Client: The target is a phage protein from the Staphylococcus intermedius group.

Target sequence: MNKYIIKDGVIAYKGNIYRKGDLIELEDKYAQSLKPYLDMSISNQKDLSQYGDINDLKVSDLQKIVDEFGIEVIPTGKTGPIRSDYLKALDSYKV

Starting minibinder sequence: SNMYKEIAKKVVRKYRTTGSAEIIGLAIVEKFKSLGMEAIVAIREFEEDGNRVVRFFLVIYDSDENIIEPITLTYNPDTGEVN

Predicted complex (target, then binder):
């Protein structure tokens, strides 16, 4: 179950009308059939608040979040991304 | 023929006098709810070959949450034709 934004057309569902810009909550399998009408990106932004202050998390936890959300991390460390790279990527994502 | 498509067509014909694609869409949702099913009705209005077209795209699932093959209907508000 995720929240989607109507990007095109109008949806009638459970006694309600959802128009362009409205949020609709749908099971993911039903949203798949409605892709032309929905923006599929909105659900990723909402989950960051569930983690509280990300500055308190370990690097391993930050890595799990970027992997789960499909967030690109630009590495600045000699052997790969460092903690600040993860934090920068997550901070940029929440806009 | 698709039984659920024919049911939906009858609803469109019944409610086309309202002049509202949204009211028609809600009527479709209520019809399938009365049959023990849930319908999600996407509505798009456009012009095709100089004719107004209202397209209804239905995603219907039964009490076991099995998705019935999606149904597409078209409705011409100027002629009243439903396909």

Consultant: All the structures and binding outcomes here are computed predictions, not assay measurements.

Client: What does the binder mutation Glu65Leu do?

Consultant: Predicted binding is about the same, so the starting design stays. In this binder loop, glutamate makes a salt bridge and a backbone hydrogen bond with target Lys29. Leucine gives up the salt bridge but has backbone bonds to target Lys29 and Tyr30, suggesting the charge is dispensable.

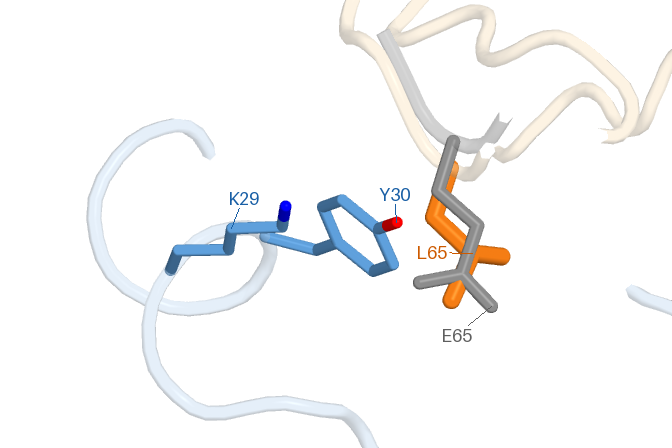
Glu65Leu near target Lys29 and Tyr30, with the old side chain gray, the new one orange and target residues blue. Dashes in these pictures mark polar contacts in a single prediction; a bond that most other predictions lack is treated as absent in the text.

Client: And Gly25Tyr, in the binder's second helix?

Consultant: Predicted binding is much weaker, and the mutation is dropped. Glycine only grazes target Ala12, whereas tyrosine lies against target Val10, Ala12 and Ile17. Binder Tyr61 gains packing with target Tyr13, but binder Glu22 loses target Val10, and binder Leu26 loses target Ala12 and Asn16. The ring probably wedges the helix away from a close fit.

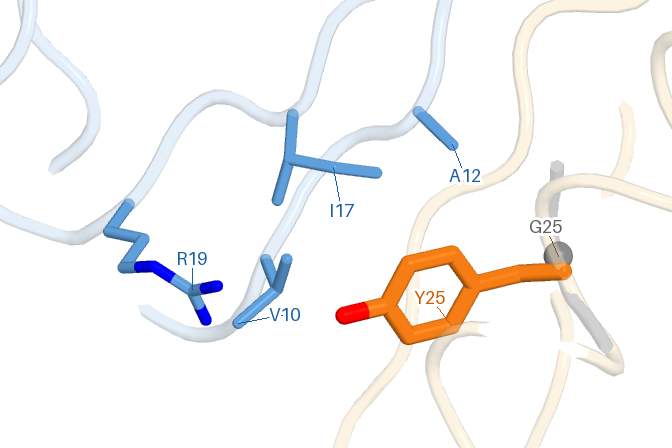
Gly25Tyr with target Val10, Ala12, Ile17 and Arg19.

Client: How do Arg44Lys and Tyr61Ile fare together?

Consultant: They give a better predicted binder, which becomes the best design so far. In the binder's first strand, Lys44 keeps arginine's salt bridge to target Asp8 and nestles against that residue, but leaves target Tyr37. In the second strand, Ile61 keeps tyrosine's hydrophobic contact with target Tyr30 without its hydrogen bond to target Tyr13. The contacts don't explain the gain, and this step cannot separate the mutations.

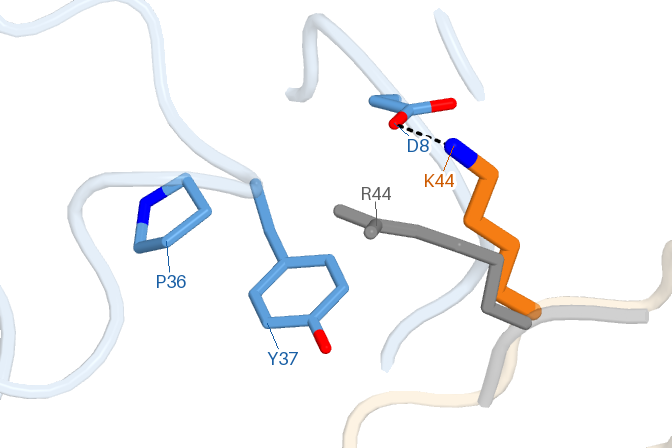
Arg44Lys with target Asp8, Pro36 and Tyr37.

Client: What about Ala39Tyr with Ile43Thr, both in the first strand?

Consultant: That design is far less likely to bind, by the model, and neither is kept. Tyr39 merely brushes target Ala12, much as alanine does, and Thr43 retains the backbone hydrogen bond to target Val10. Binder Ile61 gains target Tyr13, but binder Leu26 loses target Ala12, Asn16 and Ile17. Either mutation, or both, may disturb how the helix sits beside the strand.

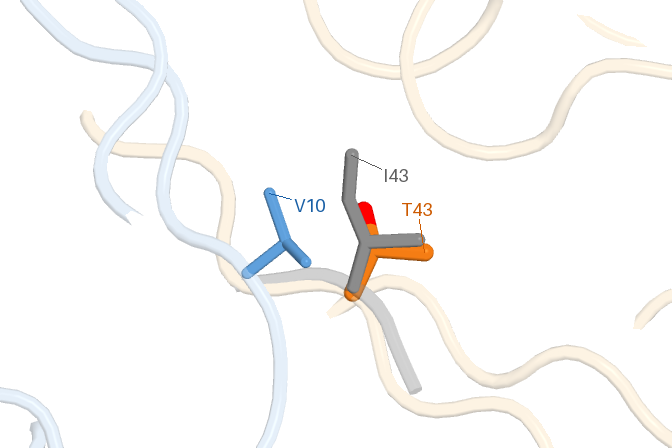
Ile43Thr with target Val10.

Client: What happens with Ile40Lys, in the same strand?

Consultant: Predicted binding becomes much weaker, so isoleucine stays. It sits among target Tyr13, Tyr30 and Leu34. Lysine touches these and also target Leu26, but burying a charge in such hydrophobic surroundings is probably costly. Binder Glu38 gains a hydrogen bond to target Tyr13, while binder Glu65 loses its backbone bond to target Lys29.

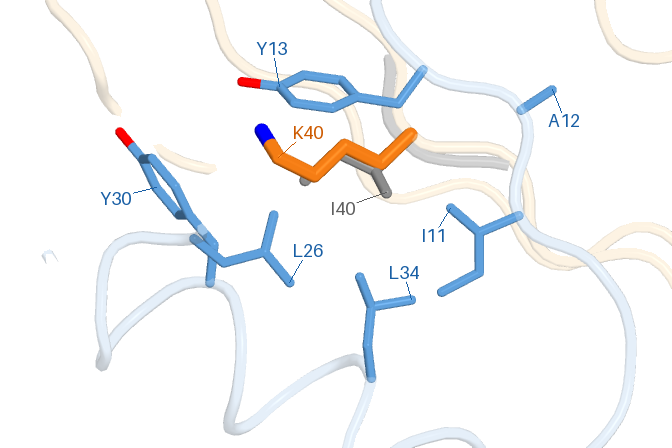
Ile40Lys among target Tyr13, Leu26, Tyr30 and Leu34.

Client: How does Glu65Asn compare?

Consultant: It is neither a better nor a poorer predicted binder, and is set aside. In the best design so far, Glu65 makes backbone hydrogen bonds with target Lys29 and Tyr30. Asparagine preserves them, as expected if the loop's backbone matters more than its side chain.

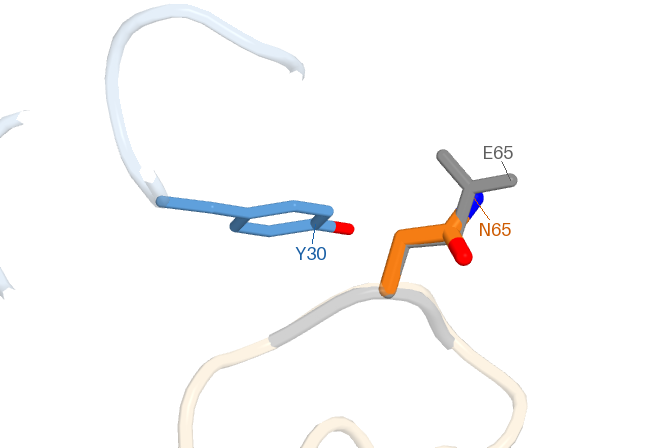
Glu65Asn with target Tyr30.

Client: And Thr74Ile, in the third strand?

Consultant: Predicted binding hardly changes, so threonine remains. Neither residue makes lasting contact with the target. A hydrogen bond appears between binder Arg55 and target Tyr37, without evident benefit.

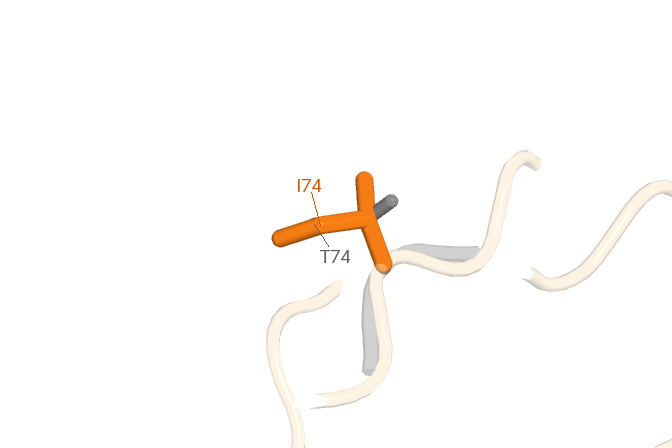
Thr74Ile, with no target residue near enough to be drawn.

Client: What comes of Ile61Asp with Glu65Phe?

Consultant: The design is about as likely to bind, by the model, and is not carried forward. Asp61 still rests against target Tyr30, adding a hydrogen bond to it and a salt bridge to target Lys29. Phe65 loses the loop's backbone bonds to those residues. Gains and losses may cancel, though neither mutation is seen alone.

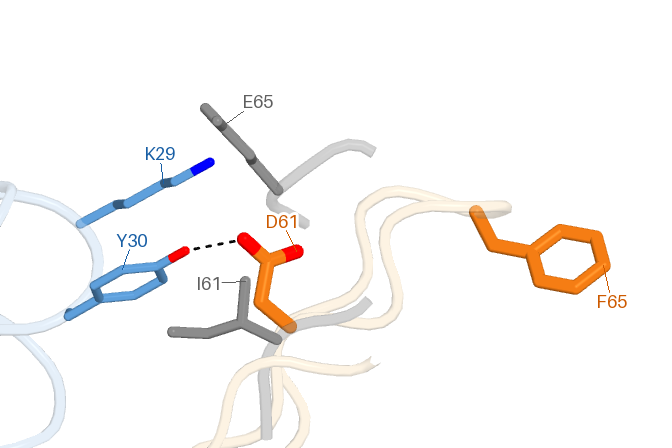
Ile61Asp and Glu65Phe with target Lys29 and Tyr30.

Client: What does Phe57Tyr do in the second strand?

Consultant: It leaves predicted binding level, so phenylalanine stays. Both rings lie against target Leu34 and Tyr37, and tyrosine's hydroxyl adds a hydrogen bond to the backbone of target Ser33. That bond may only repay the cost of taking the hydroxyl out of water.

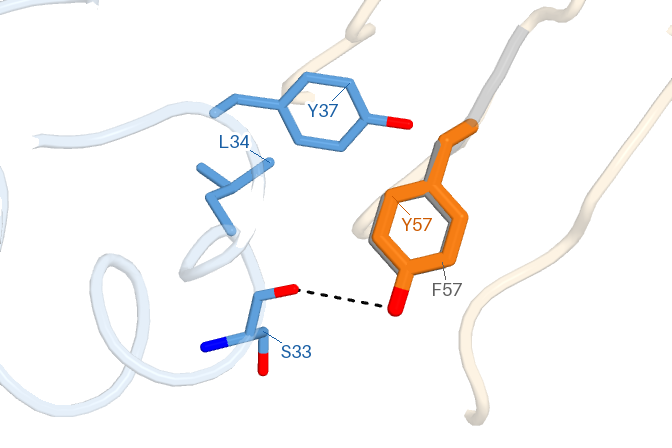
Phe57Tyr with target Ser33, Leu34 and Tyr37.

Client: What about the reversal Lys44Arg?

Consultant: Predicted binding is essentially unchanged, and lysine is retained. Arginine keeps the salt bridge and close contact with target Asp8 and regains target Tyr37. Either positive side chain seems to serve, which points to Tyr61Ile as the likelier source of the earlier gain.

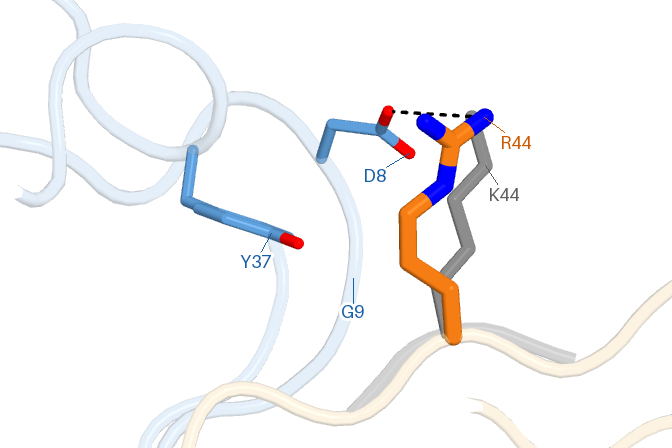
Lys44Arg with target Asp8, Gly9 and Tyr37.

Client: And Ile40Met?

Consultant: It makes a poorer predicted binder and is discarded. Methionine touches the same target Tyr13, Tyr30 and Leu34, but binder Glu65 loses its backbone bonds to target Lys29 and Tyr30. Methionine is uncharged, so shape probably matters too: compact, branched isoleucine may seat better than a long, flexible chain.

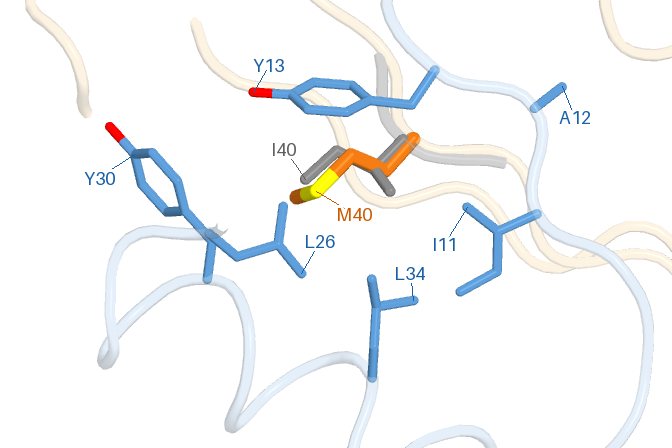
Ile40Met among target Tyr13, Tyr30 and Leu34.

Client: How does Arg55His, in the second strand, fare?

Consultant: By the model, it is no more or less likely to bind, so arginine stays. Both side chains only skim target Tyr37, suggesting this position contributes little.

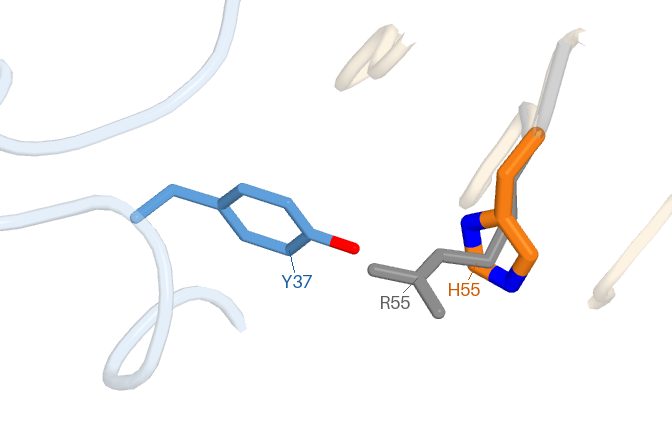
Arg55His with target Tyr37.

Client: What happens with Pro70Arg, in the third strand?

Consultant: Predicted binding is stronger, and this becomes the best design so far. Proline has no persistent target contact, while arginine reaches target Ser33 with a hydrogen bond. That bond may explain the gain, and removing proline may also relax the strand. The gain comes even though binder Glu38 loses target Tyr13, binder Val59 loses target Ser33, and binder Glu65 now lies near the similarly charged target Glu27.

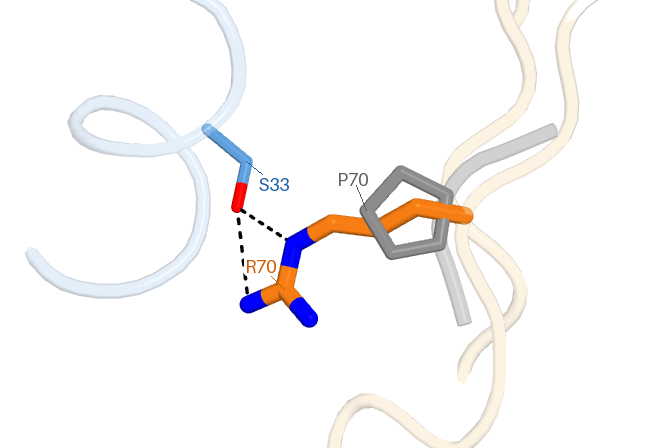
Pro70Arg with target Ser33.

Client: And Val29Asn with Glu48Lys?

Consultant: Predicted binding holds about steady, and neither is adopted. In the second helix, valine rests on target Ala12. Asparagine touches target Ala12 and Tyr13 and hydrogen bonds to the target backbone from Ala12 through Gly15, perhaps just replacing bonds to water. Binder position 48, in the first strand, stays clear of the target with either charge.

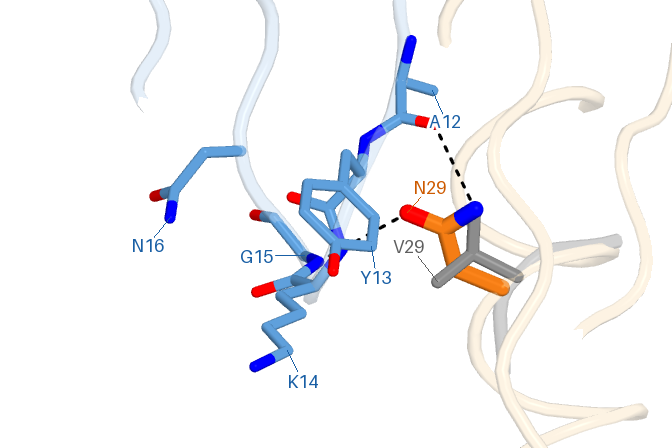
Val29Asn with target Ala12, Tyr13, Lys14 and Gly15.

Client: What does Ile40Tyr do?

Consultant: The result is a much poorer predicted binder, so isoleucine is kept. Tyrosine retains isoleucine's contacts and extends to target Ile24 and Leu26. Binder Val29 gains target Tyr13, but binder Glu22 loses target Val10 and binder Glu38 loses target Lys14. The ring probably overfills the site, shifting the surrounding interface.

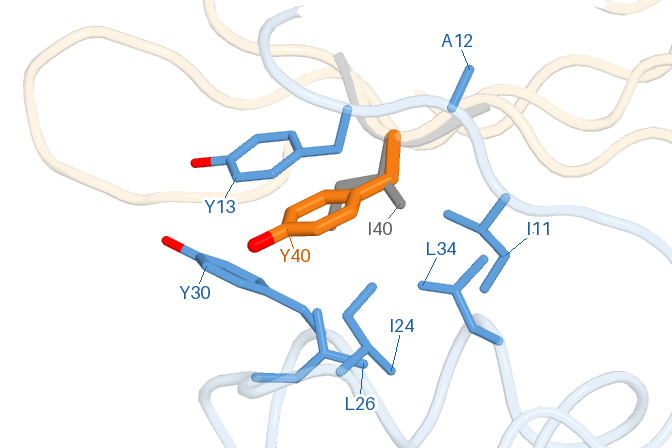
Ile40Tyr among target Tyr13, Ile24, Leu26, Tyr30 and Leu34.

Client: What about Glu65Gly?

Consultant: It makes no real difference to predicted binding and is left out. Glycine removes the negative charge near target Glu27 and keeps the backbone bonds to target Lys29 and Tyr30. Any repulsion seems mild, or its relief is offset by a floppier loop.

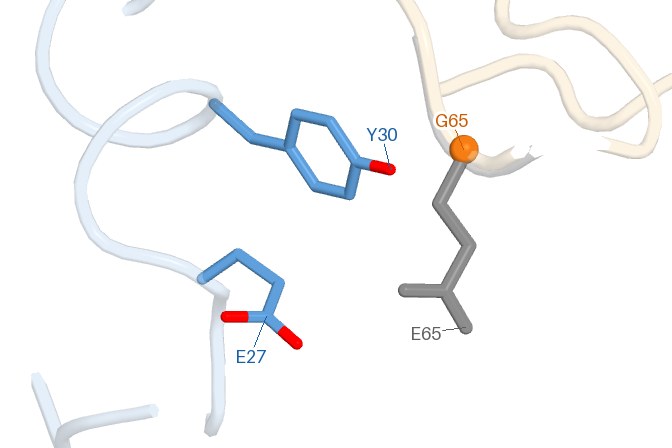
Glu65Gly with target Glu27 and Tyr30.

Client: And Val29Asn combined with Glu65Gly?

Consultant: This is a comparable predicted binder, so the best design so far stands. Asn29 again adds hydrogen bonds to the target backbone from Ala12 through Gly15, and Gly65 keeps the loop's bonds without the charge. Since Glu65Gly is neutral alone, Val29Asn appears to add little.

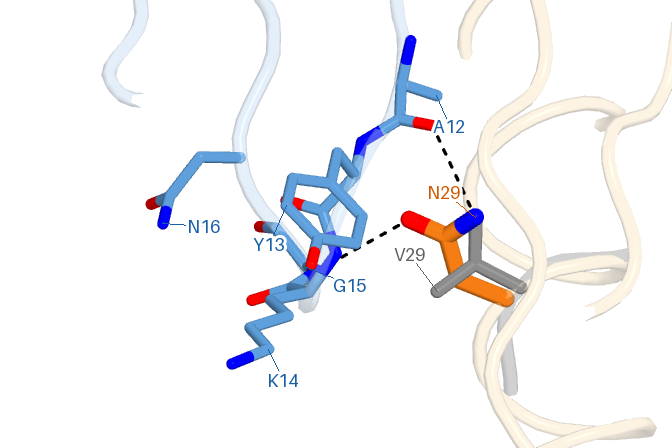
Val29Asn with the target stretch from Ala12 to Asn16.

Client: How do Ile7Arg and Glu65Gly do together?

Consultant: Predicted binding is much the same, and neither is carried forward. Binder position 7, in the first helix, does not engage the target as isoleucine or arginine. Gly65 again sheds the charge near target Glu27 while preserving the backbone bonds.

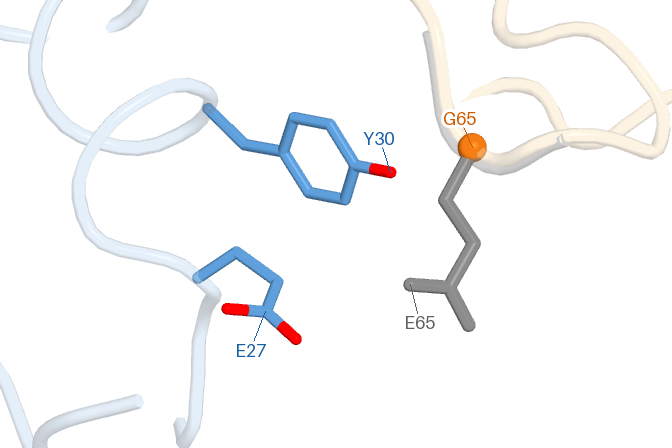
Glu65Gly with target Glu27 and Tyr30.

Client: Which design is best overall?

Consultant: The one carrying Arg44Lys, Tyr61Ile and Pro70Arg. Its predicted binding is stronger than the starting design's, and its interface is modelled with confidence.

Final sequence: SNMYKEIAKKVVRKYRTTGSAEIIGLAIVEKFKSLGMEAIVAIKEFEEDGNRVVRFFLVIIDSDENIIERITLTYNPDTGEVN

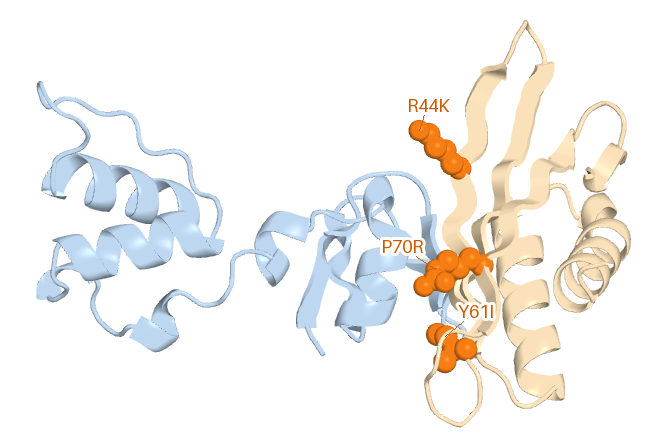
The whole final complex, with the target pale blue, the binder pale orange and side chains that differ from the start as orange spheres.

Client: What does this target want from a binder?

Consultant: The predictions favor a paired strand flanked by snug hydrophobic contacts. Binder Val41 and Ile43 bond backbone to backbone with target Ala12 and Val10. Binder position 40 does best with compact, branched isoleucine among target Tyr13, Tyr30 and Leu34, while binder Phe57, Val59, Ile61 and Ile67 cover target Tyr30, Leu34 and Tyr37. In the binder's second helix, Glu22, Leu26 and Val29 lie along the target stretch from Val10 to Ile17, with room apparently tight at Gly25.

Among polar contacts, the predictions favor lysine or arginine at binder position 44 for target Asp8 and arginine at 70 for target Ser33, while binder Glu22 keeps a salt bridge to target Arg19. Binder position 65 accepts varied side chains, and the mutations at 7, 48, 55 and 74 appear to matter little.

The predictions argue against a bulky ring at binder position 25, long, charged or aromatic side chains at 40, and Ala39Tyr together with Ile43Thr. Extra contacts alone do not promise stronger predicted binding, especially when they displace those the binder already makes.